The target was thiamine biosynthesis protein ThiS from Bifidobacteriaceae.

Target sequence: MQIVVNGEIVEAQDGLTVAQLIAQRYGSDAGLGIAVAIGDDVLSRAQWESAVICDGNQIEILSAVQGG

Starting antibody Fv, numbered sequentially along each chain: VH: QVQLVQSGGEVKKPGASVKVSCKASGYTFTSYGISWVRQAPGQGLEWMGWIIPKSGKTNYEQKFQGRVTMTTDTSTGTAYMELRSLTSDDTAVYYCARNQYGLGNMVLAGGMDVWGQGTTVTVSS VL: DIQLTQSPDSLAVSLGERATINCKSSQSLYDEYLDVYALAWYQQKPGQPPKLLIYWADIRESGVPDRFSGSGSGTDFTLTISSLQAEDVAVYYCQQSVGSPFTFGGGTKVDIK

A model of the two together, with the target as the first chain:
Amino acid sequence: MQIVVNGEIVEAQDGLTVAQLIAQRYGSDAGLGIAVAIGDDVLSRAQWESAVICDGNQIEILSAVQGG
Amino acid sequence: QVQLVQSGGEVKKPGASVKVSCKASGYTFTSYGISWVRQAPGQGLEWMGWIIPKSGKTNYEQKFQGRVTMTTDTSTGTAYMELRSLTSDDTAVYYCARNQYGLGNMVLAGGMDVWGQGTTVTVSS
Amino acid sequence: DIQLTQSPDSLAVSLGERATINCKSSQSLYDEYLDVYALAWYQQKPGQPPKLLIYWADIRESGVPDRFSGSGSGTDFTLTISSLQAEDVAVYYCQQSVGSPFTFGGGTKVDIK
Repeated sequence: MQIVVNGEIVEAQDGLTVAQLIAQRYGSDAGLGIAVAIGDDVLSRAQWESAVICDGNQIEILSAVQGG
Repeated sequence: QVQLVQSGGEVKKPGASVKVSCKASGYTFTSYGISWVRQAPGQGLEWMGWIIPKSGKTNYEQKFQGRVTMTTDTSTGTAYMELRSLTSDDTAVYYCARNQYGLGNMVLAGGMDVWGQGTTVTVSS
Repeated sequence: DIQLTQSPDSLAVSLGERATINCKSSQSLYDEYLDVYALAWYQQKPGQPPKLLIYWADIRESGVPDRFSGSGSGTDFTLTISSLQAEDVAVYYCQQSVGSPFTFGGGTKVDIK
């Protein structure tokens, strides 16, 4: 499936969860200071494991360690 | 380099309105939320609300709901706060401040890392 | 609304000694979106805007001297100045950003003894 992450088009496996996406990008023990939105909706940490990403989703990831 | 520059102080009569401007420079204006905070003479800090410049989404503290309007002009990088129906209890220094973090339609947890110099509004008869 | 109670209202500390300021909230400041405690500390000197010192309870803002530190979790938070300097005379505020409206503590005035 094709999704957009921080403005970039990304090919992703079908059934990918938000938790899996974050683990792929920041490591499976990534912690403080990461937030995720699908569209305008910011997801709580509790939602990450159950939130399945769909084709064409617009995903924004904030990471306090990412830009310096 | 990153800075917020506010409009000058104003003297108003009860019942009037005031509109304070806050010009941003040195950063991408649409990437950060703006809060407005006031401080009455000799008093503590009072949060009034925030605006997300990218969407125009606002969130007002309930005591100001109906009297305050926060707007932005993204072409000039300027935030505005208008407070209507002024009383002497509205005499204060008004600050704009940049929220560190935002995502989607929310200002996220964090601090206000850049502050304007403050605008003194005096309401007297 | 989340109330923040600072203590003490004022303190006087000898130069080079430790100053400790407490902030207690009426409910947990755990932020479920960022997995942090949403508590910030500000310094304000007369005639100046507040200056951010600490965010997320214990992260020092860039350019802030390392004598300033934050700690705490849940509802109880502390700002510590490990060795008070003359330029640290100010009013200090805590502020929460987990709930709307954002709220500040009442402030703590720090003076040289």

All structures and binding outcomes here were predicted by computer rather than measured.

## Mutant 1

Introducing histidine in place of heavy-chain Leu103 and tyrosine in place of light-chain Glu32 was predicted to lower binding sharply. Leu103, in CDR-H3, had lain against target strand residues Ala35, Val36, Ala37, Glu60 and Leu62, and loop residue Val42. Glu32, in CDR-L1, had touched target Ser44 and shared a backbone hydrogen bond with Arg45. The mutant could not be placed reliably; polar histidine may have suited that largely nonpolar patch poorly.

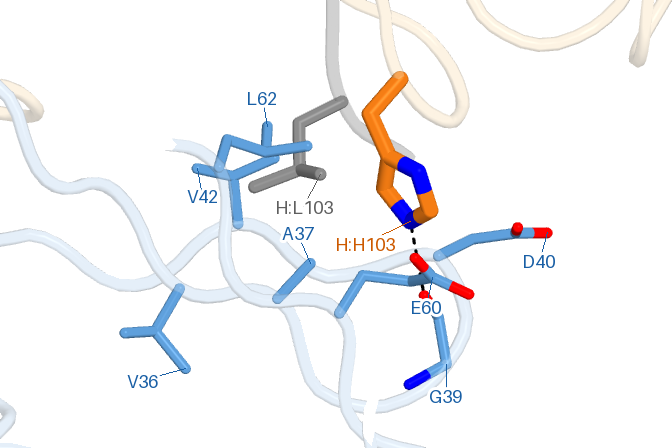
Heavy-chain Leu103 to histidine near target Val36, Ala37, Val42 and Leu62, with the old side chain gray, the new orange and target residues blue. Only one of the repeated predictions is pictured each time, with dashes for its possible hydrogen bonds; the text follows the consensus of the predictions, so the two can differ.

## Mutant 2

As for proline in place of heavy-chain Leu103 and glutamate in place of light-chain Asp35, the binder ended up with far worse predicted binding. Asp35 had touched target Leu32 and formed a salt bridge with Arg45. No dependable complex emerged. Glutamate kept the charge, whereas proline shortened a central side chain and constrained the loop, making it the likelier culprit.

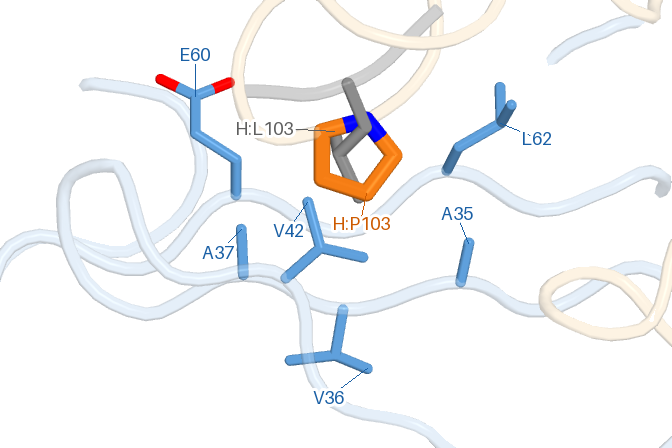
Heavy-chain Leu103 to proline near target Ala35, Ala37, Val42 and Leu62.

## Mutant 3

Asparagine in place of heavy-chain Gly104 and arginine in place of heavy-chain Leu108 brought a large predicted loss in complex formation. Gly104 had only grazed target Gly39 and Asp40, and Leu108 target Ala35, Val42 and Leu62. The new arrangement was uncertain, but a charge beside those last three nonpolar residues was plausibly costly.

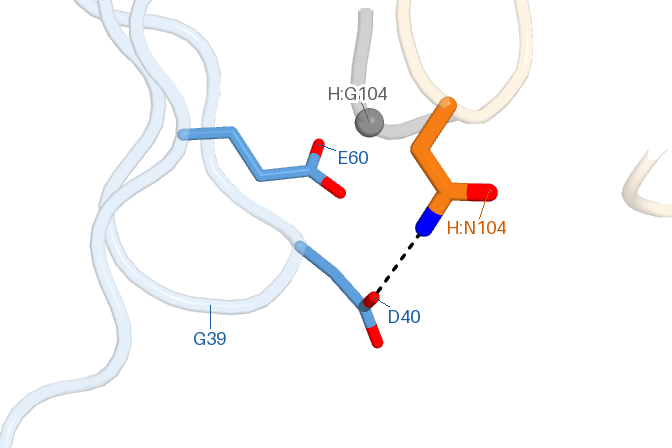
Heavy-chain Gly104 to asparagine near target Gly39, Asp40 and Glu60.

## Mutant 4

With threonine in place of both light-chain Glu32 and Leu34, the binder's predicted hold loosened. Backbone hydrogen bonds survived, from position 32 to target Arg45 and from position 34 to Gly33 and Arg45. However, Glu32's packing against target Ser44 disappeared, as did Leu34's against Gly33, Ile34 and Ala35. Threonine was apparently too short to cover these surfaces.

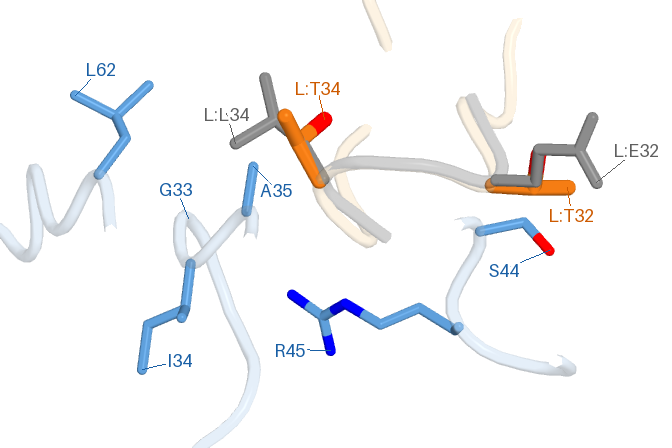
Light-chain Leu34 and Glu32 to threonine near target Gly33, Ile34, Ala35 and Ser44.

## Mutant 5

Introducing asparagine in place of heavy-chain Tyr101 and arginine in place of light-chain Tyr33 greatly lowered predicted binding. Tyr101 had rested on target Leu62 and Ala64, and Tyr33 on target Val42, Leu43 and Ser44. Removing both rings probably sacrificed nonpolar packing, though no trustworthy structure showed it.

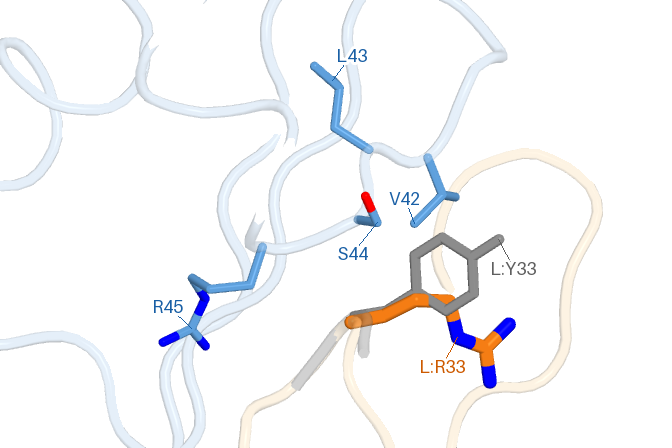
Light-chain Tyr33 to arginine near target Val42, Leu43, Ser44 and Arg45.

## Mutant 6

As for glutamate in place of heavy-chain Asn105 and tyrosine in place of light-chain Glu32, modelled binding ended up much worse, with no settled orientation. Asn105 had packed against target Asp40 and shared a backbone hydrogen bond with it. A second carboxylate there may have been repelled.

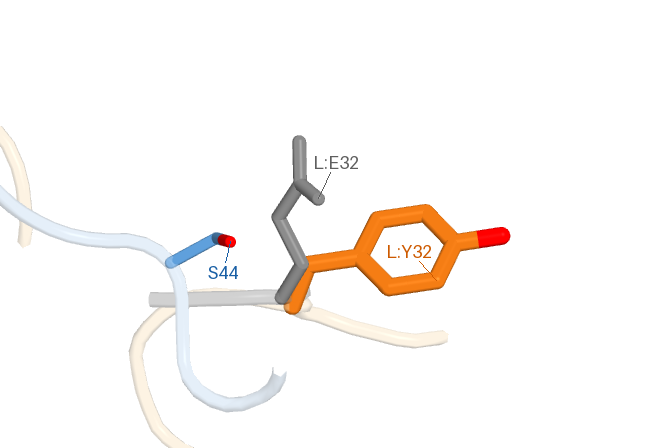
Light-chain Glu32 to tyrosine near target Ser44.

## Mutant 7

Threonine in place of light-chain Glu32 and aspartate in place of light-chain Tyr33 meant a steep predicted loss and an unresolved complex. Mutant 4 had stayed docked with Thr32, so suspicion fell on aspartate, a small, charged substitute for the ring covering target Val42 and Leu43.

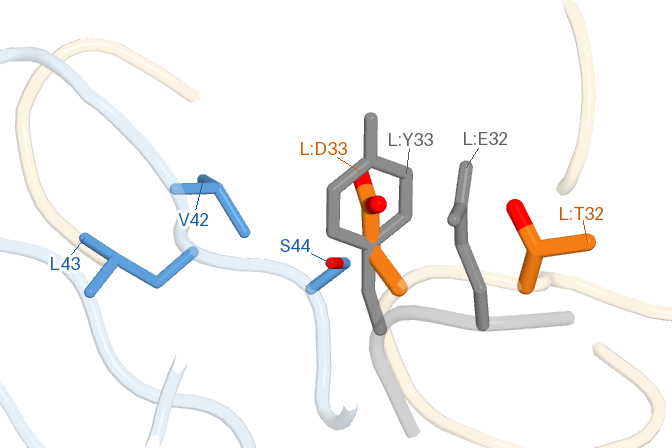
Light-chain Tyr33 to aspartate and Glu32 to threonine near target Val42, Leu43 and Ser44.

## Mutant 8

With aspartate in place of heavy-chain Asn105 and isoleucine in place of light-chain Leu34, the computed hold loosened drastically, leaving the contacts unclear. Aspartate may have repelled target Asp40. Isoleucine stayed hydrophobic, but its branching near the backbone may have fitted poorly against target Gly33.

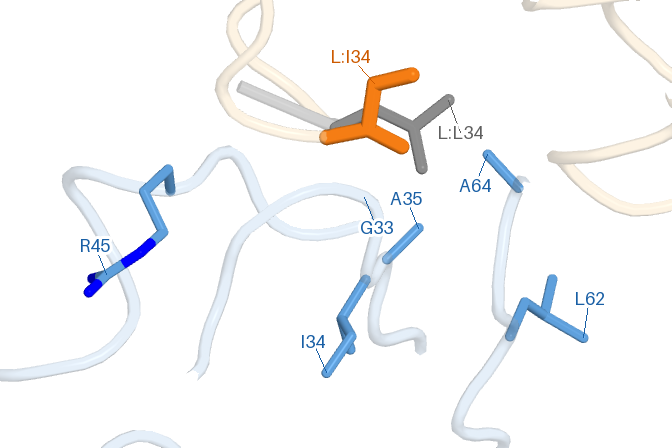
Light-chain Leu34 to isoleucine near target Gly33, Ile34, Ala35 and Arg45.

## Mutant 9

Introducing arginine in place of heavy-chain Asn105 and leucine in place of heavy-chain Met106 was expected to lower binding severely. Arginine could in principle have paired with target Asp40, but no credible complex formed. Its bulk, or a change in Met106's fit against target Val42, might have been responsible.

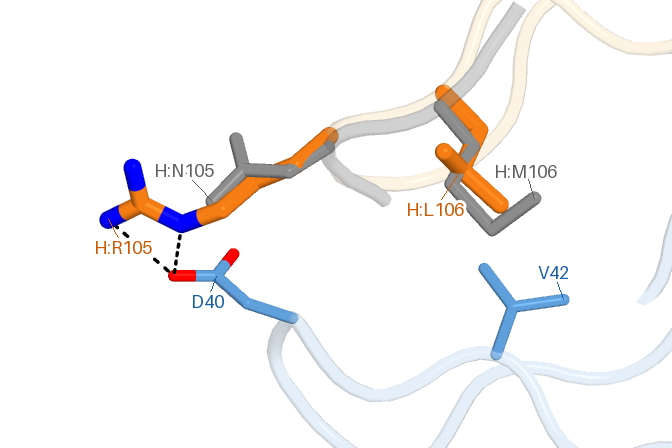
Heavy-chain Asn105 to arginine and Met106 to leucine near target Asp40 and Val42.

## Mutant 10

As for threonine in place of light-chain Glu32 and glutamate in place of light-chain Leu34, predicted binding ended up far worse. This differed from mutant 4 only at position 34, yet could not be docked reliably, suggesting that target Gly33, Ile34 and Ala35 tolerated a carboxylate badly.

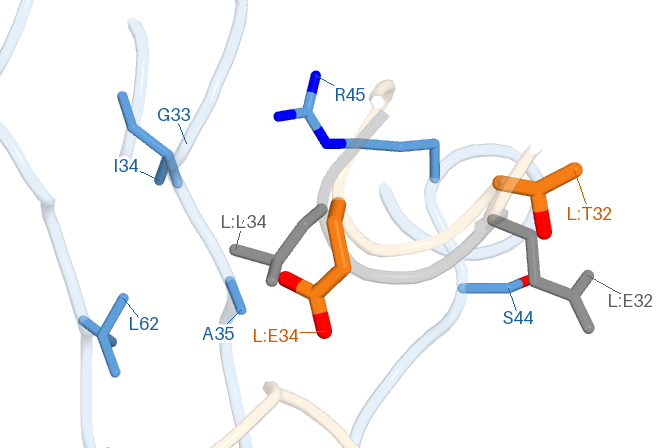
Light-chain Leu34 to glutamate and Glu32 to threonine, laid onto the earlier design's pose, near target Gly33, Ala35 and Ser44.

## Mutant 11

Serine in place of both heavy-chain Gly104 and light-chain Tyr33 produced a major predicted loss and no clear binding mode. Gly104 had made little contact, so the simpler inference was that serine could not replace tyrosine's coverage of target Val42, Leu43 and Ser44.

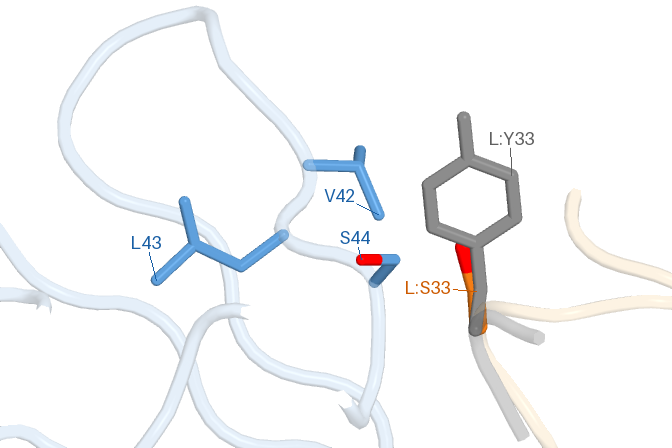
Light-chain Tyr33 to serine near target Val42, Leu43 and Ser44.

## Mutant 12

With glycine in place of heavy-chain Asn105 and asparagine in place of light-chain Asp35, the modelled hold loosened greatly. Glycine may have made CDR-H3 too flexible beside target Asp40, and asparagine removed the charge facing target Arg45. Without a dependable structure, the cause stayed open.

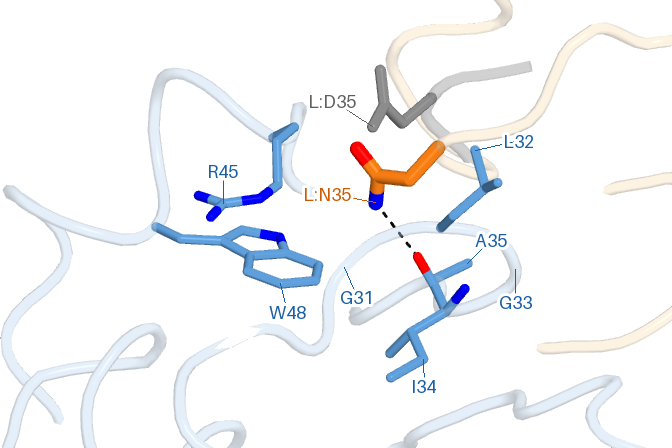
Light-chain Asp35 to asparagine near target Leu32, Arg45 and Trp48.

## Mutant 13

Introducing histidine in place of heavy-chain Asn105 and tryptophan in place of light-chain Tyr33 sharply lowered predicted binding and left the placement in doubt. Tryptophan remained aromatic but may have been too large for target Val42 to Ser44; histidine could equally have disturbed the contact with target Asp40.

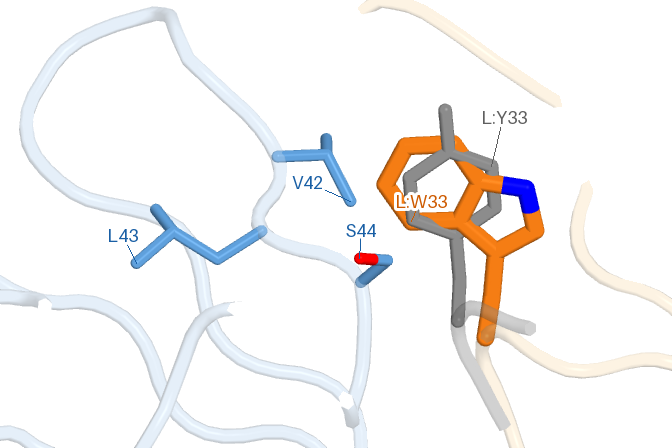
Light-chain Tyr33 to tryptophan near target Val42, Leu43 and Ser44.

## Mutant 14

As for leucine in place of light-chain Tyr33 and glycine in place of light-chain Leu34, computed binding ended up much worse, with no convincing complex. Shrinking both neighbors probably stripped packing from two target stretches, Val42 to Ser44 and Gly33 to Ala35.

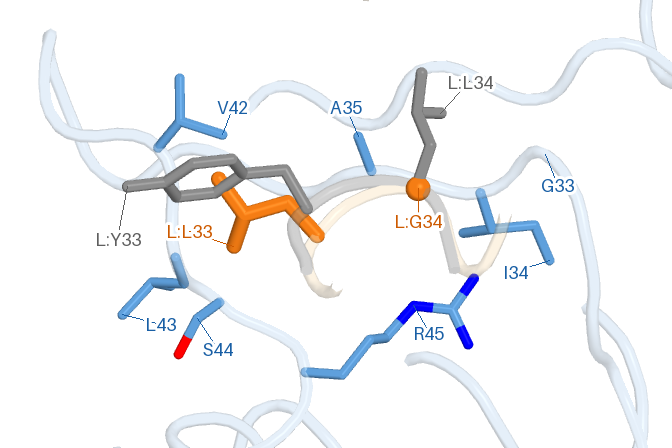
Light-chain Tyr33 to leucine and Leu34 to glycine, laid onto the earlier design's pose, near target Gly33, Ala35, Val42 and Leu43.

## Mutant 15

Valine in place of heavy-chain Gly104 and methionine in place of light-chain Leu34 brought a predicted gain over the starting design, and this mutant became the incumbent. Where glycine had hardly made contact, valine packed against target Ala37, Asp40 and Glu60. Methionine kept both backbone hydrogen bonds and traded target Ile34 for Leu62. The added packing apparently outweighed heavy-chain Asn105's lost contacts with target Asp40, though neither substitution was tested alone.

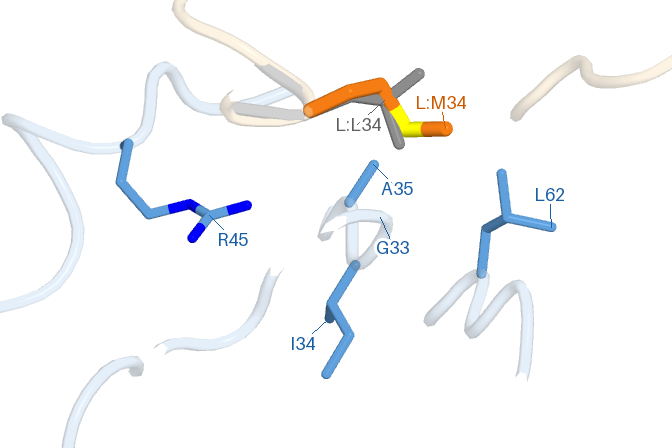
Light-chain Leu34 to methionine near target Gly33, Ile34, Ala35 and Leu62.

## Mutant 16

With tyrosine in place of heavy-chain Gly102 and lysine in place of light-chain Glu32, the predicted hold tightened, and both joined the incumbent. The contacts did not explain why. Tyr102, like glycine, only brushed target Leu62, while Lys32 kept the packing against target Ser44 and the backbone bond to Arg45.

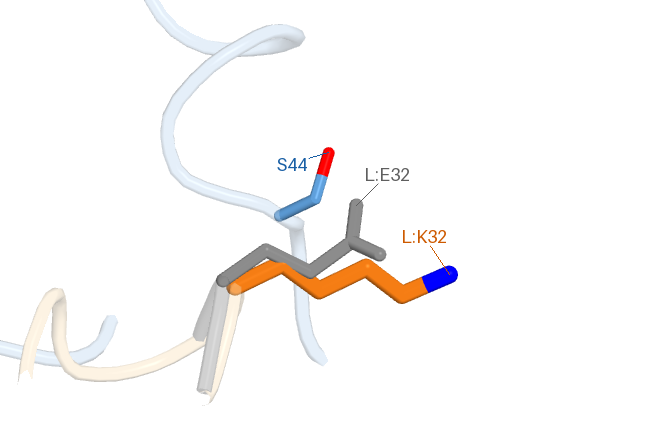
Light-chain Glu32 to lysine near target Ser44.

## Mutant 17

Introducing phenylalanine in place of light-chain Met34 and glutamine in place of light-chain Asp35 raised predicted binding, and both were carried forward. Phenylalanine kept the backbone bond to target Gly33, lost that to Arg45, and spread across Gly33, Ile34, Ala35, Leu62 and Ala64. Glutamine gave up the salt bridge but still touched target Arg45, and exchanged Leu32 for Gly31.

In the heavy chain, Leu103 and Leu108 gained packing against target Val42 and Ala35 respectively, while Asn105 lost a hydrogen bond to the target's Asp40 backbone. Broader nonpolar contact seemed to more than repay the lost polar interactions.

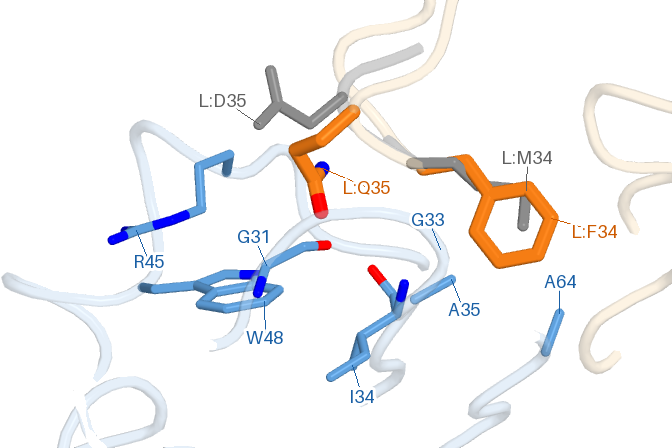
Light-chain Met34 to phenylalanine and Asp35 to glutamine near target Gly31, Ala35, Arg45 and Ala64.

## Mutant 18

As for glutamate in place of light-chain Lys32 and aspartate in place of light-chain Gln35, both reversions, predicted binding ended up worse and the incumbent stayed. Position 32 kept its contacts. Aspartate restored the salt bridge to target Arg45 but lost Gly31, while light-chain Phe34 lost target Ala64 and heavy-chain Leu108 lost target Ala35. The bridge apparently could not compensate.

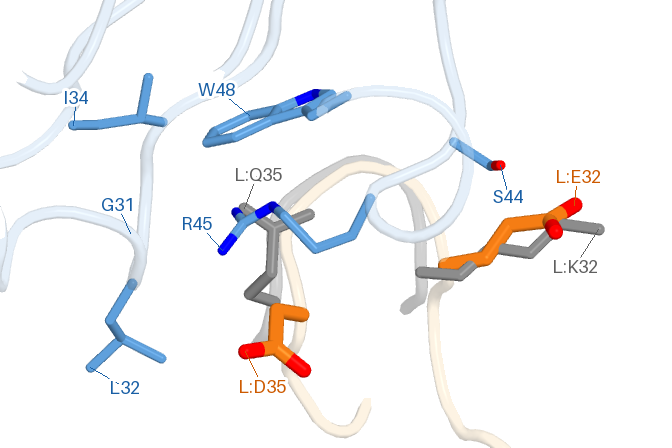
Light-chain Gln35 to aspartate and Lys32 to glutamate near target Gly31, Ser44 and Arg45.

## The final design

Mutant 17 was the best overall, with a confidently modelled interface and far better predicted binding than the start. It carried heavy-chain Tyr102 and Val104 and light-chain Lys32, Phe34 and Gln35.

Final sequence: VH: QVQLVQSGGEVKKPGASVKVSCKASGYTFTSYGISWVRQAPGQGLEWMGWIIPKSGKTNYEQKFQGRVTMTTDTSTGTAYMELRSLTSDDTAVYYCARNQYYLVNMVLAGGMDVWGQGTTVTVSS VL: DIQLTQSPDSLAVSLGERATINCKSSQSLYDKYFQVYALAWYQQKPGQPPKLLIYWADIRESGVPDRFSGSGSGTDFTLTISSLQAEDVAVYYCQQSVGSPFTFGGGTKVDIK

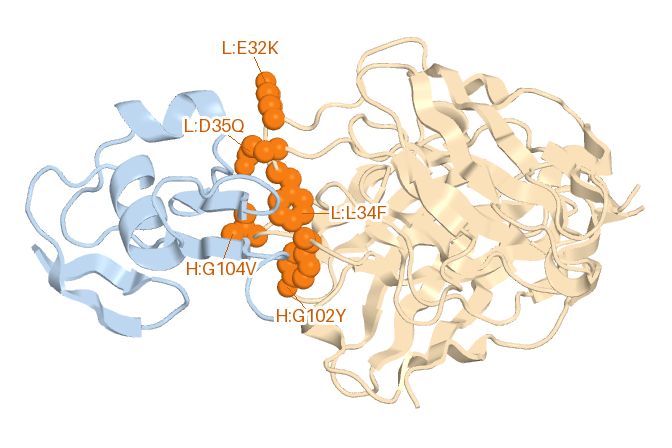
The final complex, with the target pale blue, the binder pale orange and side chains differing from the start as orange spheres.

The predictions favored nonpolar coverage of target Ala35, Ala37, Val42, Leu62 and Ala64. In the heavy chain, this came from Tyr101, Leu103, a compact valine at 104, Met106 and Leu108. In the light chain, they favored tyrosine at 33, a large hydrophobic residue such as phenylalanine at 34, and backbone hydrogen bonds from 32 and 34 to target Arg45 and Gly33, with Val36 and Trp56 packing nearby. Lysine at 32 and glutamine at 35 together outdid the acidic originals, so the Arg45 salt bridge appeared dispensable.

The predictions disfavored small, charged or beta-branched residues at light-chain 34, and every tested replacement of light-chain Tyr33 or heavy-chain Tyr101, Leu103, Asn105, Met106 or Leu108. Because substitutions always came in pairs, these preferences remained inferences rather than verdicts on single residues.